# Mutational analysis of a nanobody designed against a GP-PDE domain-containing protein

The target is a GP-PDE domain-containing protein from Gammaproteobacteria.

Target sequence: MSKAPLTPPPGPLNADQLVAHRGWRNRYPENTLLAVNGAIDAGARHIEIDIQFTADAEVVVFHDRNLLRMCEVDLDIYSLSFADLRQFKVTSAQRLGSHDTDTHISSLREVGALVACHPDVTLYIEIKKDILDHFSSEQTLAALAEALPELRPRVVLISFDYAILHHAAALGWRVGPVLCEWHDLDTPTLFPANPDCLFLDREQIPLDARLDALPFNCVVYEIGSRDAALDWLARGAAKVETYYIGEMLMALED

Starting nanobody, numbered sequentially along the chain: QVQLVESGGGMVQPGGSLRLSCAASGFTISDYIMSWVRRAPGKGPEWVSVIVTSGDITSYADSVEGRFTISRDNAKNTLYLQMNSLKPEDTALYYCARYGSGSSPLGFDYWGQGTQVTVSS

Backbone model:
Amino acid sequence: MSKAPLTPPPGPLNADQLVAHRGWRNRYPENTLLAVNGAIDAGARHIEIDIQFTADAEVVVFHDRNLLRMCEVDLDIYSLSFADLRQFKVTSAQRLGSHDTDTHISSLREVGALVACHPDVTLYIEIKKDILDHFSSEQTLAALAEALPELRPRVVLISFDYAILHHAAALGWRVGPVLCEWHDLDTPTLFPANPDCLFLDREQIPLDARLDALPFNCVVYEIGSRDAALDWLARGAAKVETYYIGEMLMALED
Amino acid sequence: QVQLVESGGGMVQPGGSLRLSCAASGFTISDYIMSWVRRAPGKGPEWVSVIVTSGDITSYADSVEGRFTISRDNAKNTLYLQMNSLKPEDTALYYCARYGSGSSPLGFDYWGQGTQVTVSS
């Protein structure tokens, strides 16, 4: 008896289970319009970015406090205007093997405008603790609201700083804590009451833990292969976060 | 036409000093982020120092910090690099470079022919 289906069954892994970490980082410089657009073009439905602020309080999409790793210049982002900052080249040529994807730093407003054109995309914005050394939580959240007009329902604010997430949740933002230590789960009042998700470092998770036993939609980050993604989903993760969004989505078409 | 002309290189003994100059024409140097870049024999370009448009913020590669000082003279439209406590590993062709402004091109859009610095006993 021949086994159905004549069409492929739904796989155990789909685009709703994948978060594009800093966009499509394996192909493009991280945290750029190229990386975000590349993830969207590959079929991503969930995209994560990191933010920092400039000296003149522009919200920019960038992971590090210092420009050295991504821009090859030893300058502190918090000492620069946005006008100066955007003159520096963002490159991953050493990792990618060419300068073909060199670009500039993007503002959150620019990334938000791109995402606004793609209604099936949810944007996860990591608020770095570095921001809170320079700006209050009130200033930070006000700047995010101003940069993202009409986009809030499709944004989840994520952070290692639980206090800013409590504040964001009180203002009606969707939030997702990034777990600092596994034992923080023993103190549920550390987190906002109804978070959209919980981000977990795969290296912090006990070998025998079941993520579906936790009262959260868990997102496990730094997952580099389809097999590892399937293993974490089978352990009860709701999603995995990967630098390899395009490669994983192309494997789904198999 | 944008032009950058470096000068002030030469031979010095270890521990010596040199001051490089970069005469700019065709643009106003204070409107741009300016940099010094060097290329040692058999190596690719290495960023040395940067000065931002405000002039108040400078930065240096770890290998030269504390020994080199970038500055500019807006009245003369000239960029400088004061190099002190020179080492043999500072031997290179030194370029003055201008960052592009706005959306294109990325990184440096103009640079000069360079001035040779040779540090040997």

Every gain, loss or lack of change described here, like every structure, is computed rather than measured.

## 1. S101P

The CDR3 mutation S101P ranks about level with the starting design, which remains the baseline. Serine has no steady contact with the target, and proline only grazes the target's loop residues K89 and H104, apparently too lightly to matter.

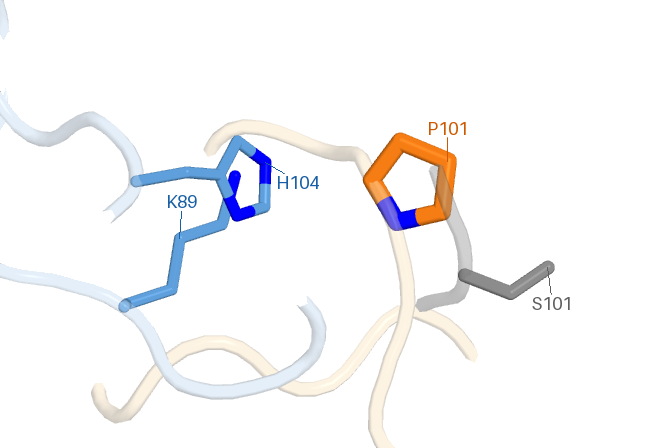
S101P near target K89 and H104, with the old binder overlaid on the new pose, the old side chain gray, the new one orange and target residues blue. These views use one predicted model apiece and draw its polar contacts as dashes; the text follows the consensus of the predictions, so the two can differ.

## 2. V50A

V50A, in CDR2, is predicted to weaken binding and is discarded. Valine rests against target L75, whereas the alanine mutant cannot be placed reliably on the target. Removing two methyl groups probably leaves this hydrophobic contact underfilled.

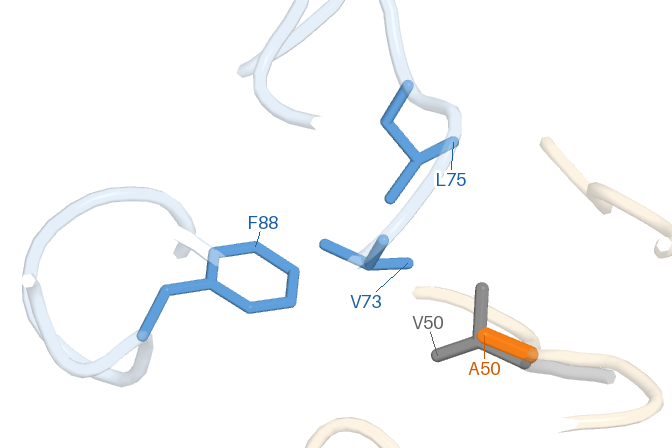
V50A beside target V73, L75 and F88.

## 3. Y99F

Y99F, in CDR3, is strongly disfavored by the calculation, so tyrosine stays. Y99 lies against target F88, while the mutant has no dependable bound arrangement. The missing hydroxyl suggests that polarity matters here, although the contact with F88 does not explain so large a loss.

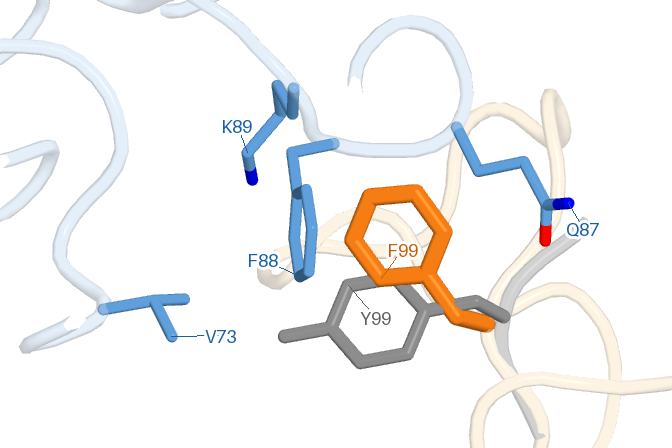
Y99F overlaid on the earlier design's pose, with target V73, Q87, F88 and K89.

## 4. S59D

The CDR2 mutant S59D ranks lower than the baseline and is set aside. Serine hydrogen-bonds to the backbone of target D74 and contacts L75; with aspartate, the nanobody's placement becomes uncertain. A carboxylate cannot donate a hydrogen bond as a hydroxyl can, and it may also be repelled by D74.

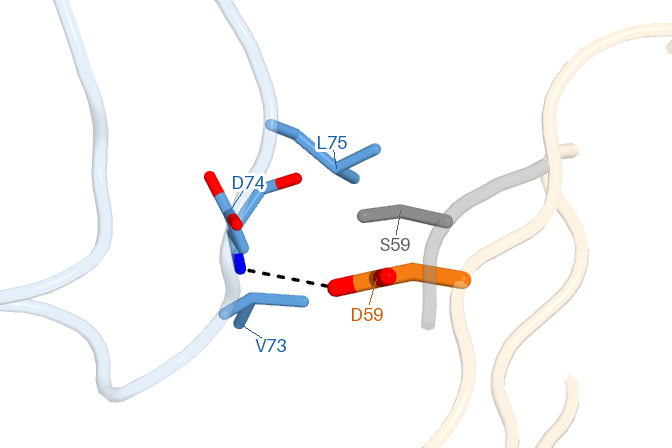
S59D next to target V73, D74 and L75.

## 5. I57V

I57V, in CDR2, leaves predicted binding essentially unchanged and is not kept. Isoleucine sits against target S79, while the shorter valine only brushes L75, S79 and L80. Elsewhere, the backbone of nanobody D31 gains a hydrogen bond to target Q87, with no net benefit.

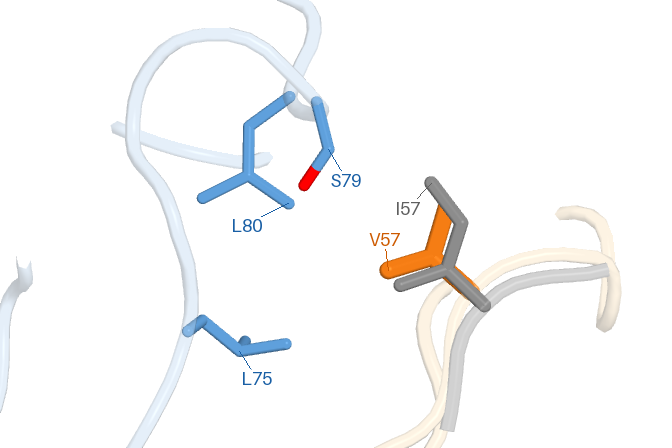
I57V with target L75, S79 and L80.

## 6. S103T

The calculation is indifferent to S103T in CDR3, and the baseline stands. Neither serine nor threonine makes lasting contact with the target, so the added methyl group presumably has nothing to engage.

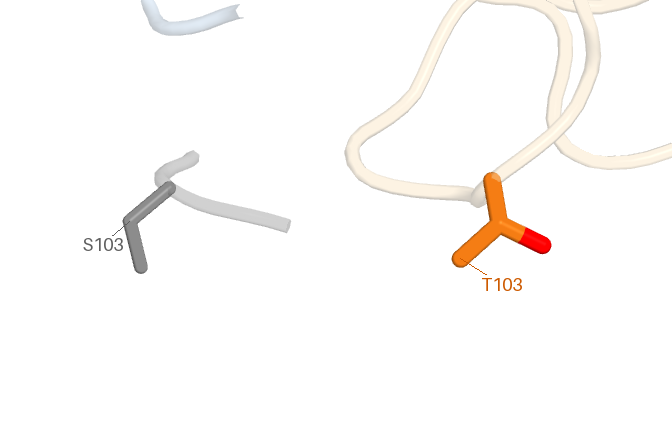
S103T with the old binder overlaid on the new pose and no target residue near enough to draw.

## 7. G102Q

G102Q, also in CDR3, ranks alongside the baseline and is not adopted. Glycine skims target R86 and H104, whereas glutamine settles against R86. The fuller contact may be offset by the cost of ordering a long, flexible side chain.

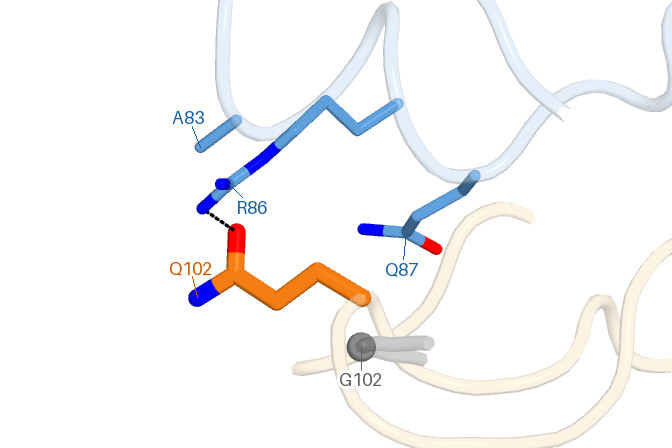
G102Q near target A83, R86 and Q87.

## 8. T53I

The CDR2 mutation T53I is predicted to weaken binding greatly and is rejected. Threonine both touches and hydrogen-bonds to D84, on a target helix, while the mutant yields no trustworthy complex. Isoleucine has no hydroxyl and would probably crowd the carboxylate with a nonpolar group.

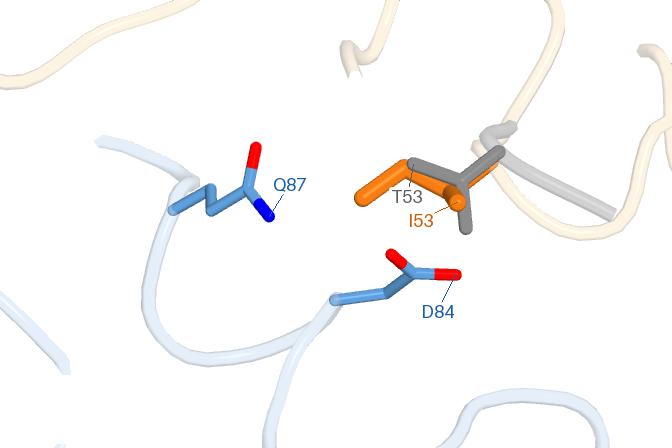
T53I overlaid on the earlier design's pose, with target D84 and Q87.

## 9. L106I

L106I, in CDR3, is neutral in the calculation, and leucine is retained. Both isomers contact target K89 and T103, but isoleucine meets D102 in place of H104. This loop surface appears to accept either shape.

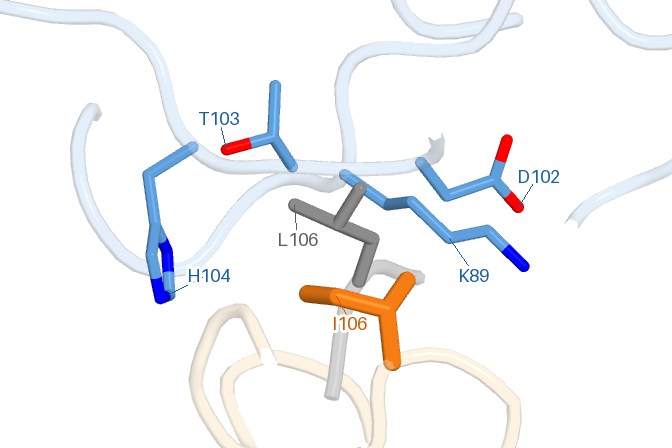
L106I with target K89, D102, T103 and H104, the old binder overlaid on the new pose.

## 10. S59F

S59F, in CDR2, ranks far lower than the baseline and is dropped. Phenylalanine cannot reproduce serine's hydrogen bond to the target D74 backbone, and no reliable binding mode emerges. Although nearby target L75 is hydrophobic, the ring is probably too bulky to fit beside it.

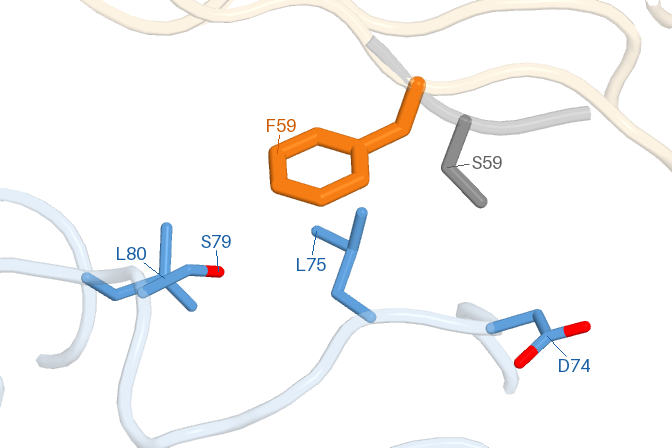
S59F beside target D74, L75, S79 and L80.

## 11. I33V

I33V, in CDR1, is predicted to strengthen binding, and this mutant becomes the baseline. Valine keeps isoleucine's contacts with target D84, Q87 and F88, and its backbone gains a hydrogen bond to Q87. Nanobody V50 now also reaches target F88. Trimming one methyl group may let the two surfaces sit closer together.

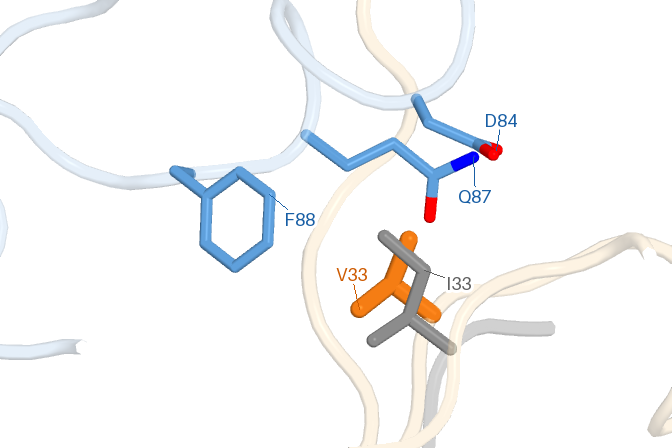
I33V with target D84, Q87 and F88.

## 12. Y99I

The CDR3 mutation Y99I is disfavored relative to the new baseline and is not carried forward. Tyrosine now lies against both Q87 and F88 of the target, whereas isoleucine retains only F88. A shorter, aliphatic side chain seems to lack the reach and polarity that suit this site.

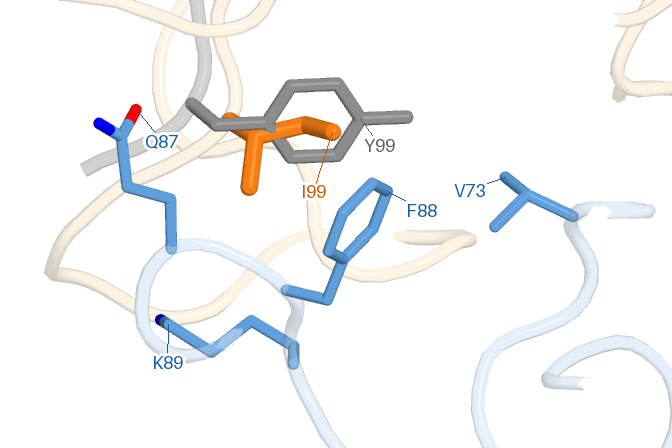
Y99I near target V73, Q87, F88 and K89.

## 13. S59I

S59I, in CDR2, is predicted to weaken binding sharply, so serine stays. The hydroxyl that bonds to the target D74 backbone is lost, and the model cannot settle on a bound orientation. Together with the aspartate and phenylalanine mutants, this suggests a need for a small hydrogen-bond donor.

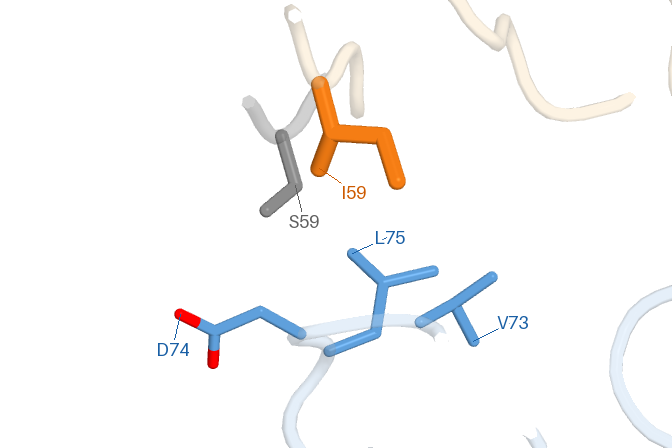
S59I next to target V73, D74 and L75.

## 14. G102S

G102S, in CDR3, makes no appreciable difference to the ranking, and glycine remains. In the baseline, the glycine backbone hydrogen-bonds to target R86; the serine backbone bonds to K89 instead. Exchanging one such bond for another plausibly amounts to an even trade.

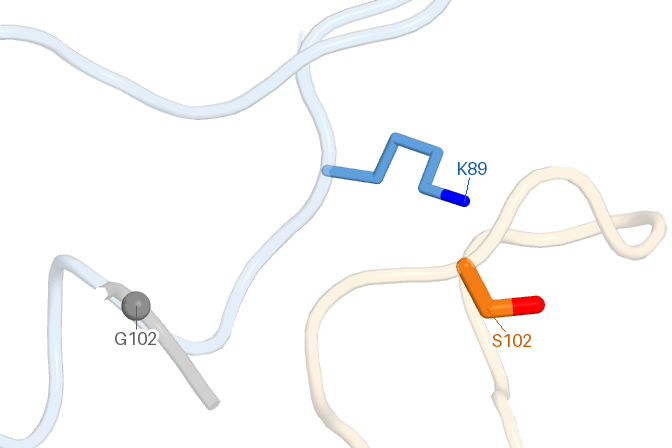
G102S beside target K89, with the old binder overlaid on the new pose.

## 15. V33N

V33N, in CDR1, is favored by the calculation and gives the next baseline. Like valine, asparagine contacts target Q87 and F88 and bonds to Q87 through its backbone. Its amide adds hydrogen bonds to Q87 and to the backbone of target D84, a residue valine simply rests against. Nanobody V52 also gains contacts with target L80 and D84. A compact group that both donates and accepts hydrogen bonds appears well matched to this polar stretch of helix.

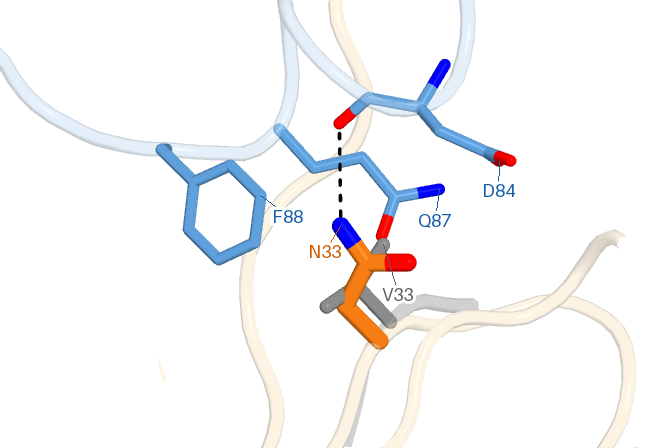
V33N with target D84, Q87 and F88.

## 16. Y99H

The CDR3 mutant Y99H ranks about the same as the baseline and is not adopted. Histidine preserves tyrosine's contacts with target Q87 and F88, and nanobody G100 gains a backbone-to-backbone hydrogen bond with Q87. Set against phenylalanine and isoleucine, this points to a preference for a polar aromatic ring, although each mutation is made on a different baseline.

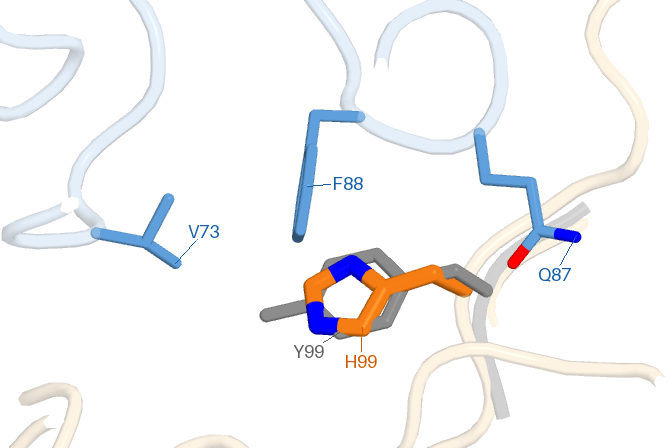
Y99H near target V73, Q87 and F88.

## The resulting design and the target's preferences

The best design differs from the start only by I33N, reached through I33V and then V33N. It ranks far higher than the starting nanobody, and its interface is predicted with moderate confidence.

Final sequence: QVQLVESGGGMVQPGGSLRLSCAASGFTISDYNMSWVRRAPGKGPEWVSVIVTSGDITSYADSVEGRFTISRDNAKNTLYLQMNSLKPEDTALYYCARYGSGSSPLGFDYWGQGTQVTVSS

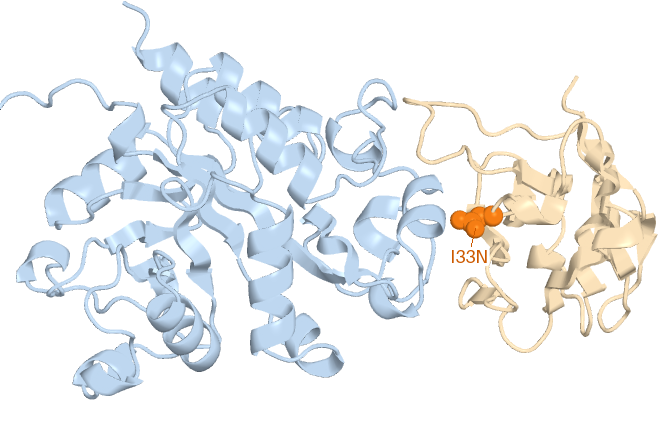
The whole final complex, with the target pale blue, the nanobody pale orange and the I33N side chain as orange spheres.

The predictions favor a binder that forms hydrogen bonds around the target's helical residues D84 and Q87 while covering the hydrophobic L75, L80 and F88. On the nanobody, N33, T53 and the D31 backbone supply those bonds, and V50 and V52 provide nonpolar cover. Y99 lies against target Q87 and F88, while S59 and framework W47 hold the target loop from V73 to L75. Nanobody D62 sits near the like-charged target D74, a possible repulsion that remains untested.

In CDR3, the backbones of G102 and S104 bond to target R86 and H104, respectively. The side chains tried at nanobody positions 101, 102, 103 and 106 make little difference, as does valine at 57 in CDR2.

Among the residues compared, the calculation prefers asparagine at nanobody position 33, valine at 50, a small hydroxyl-bearing side chain at 53 and 59, and a polar ring, tyrosine or histidine, at 99. It disfavors shrinking V50, replacing T53 with a larger nonpolar residue, putting an acidic or bulky hydrophobic group at 59, and making the side chain at 99 wholly nonpolar.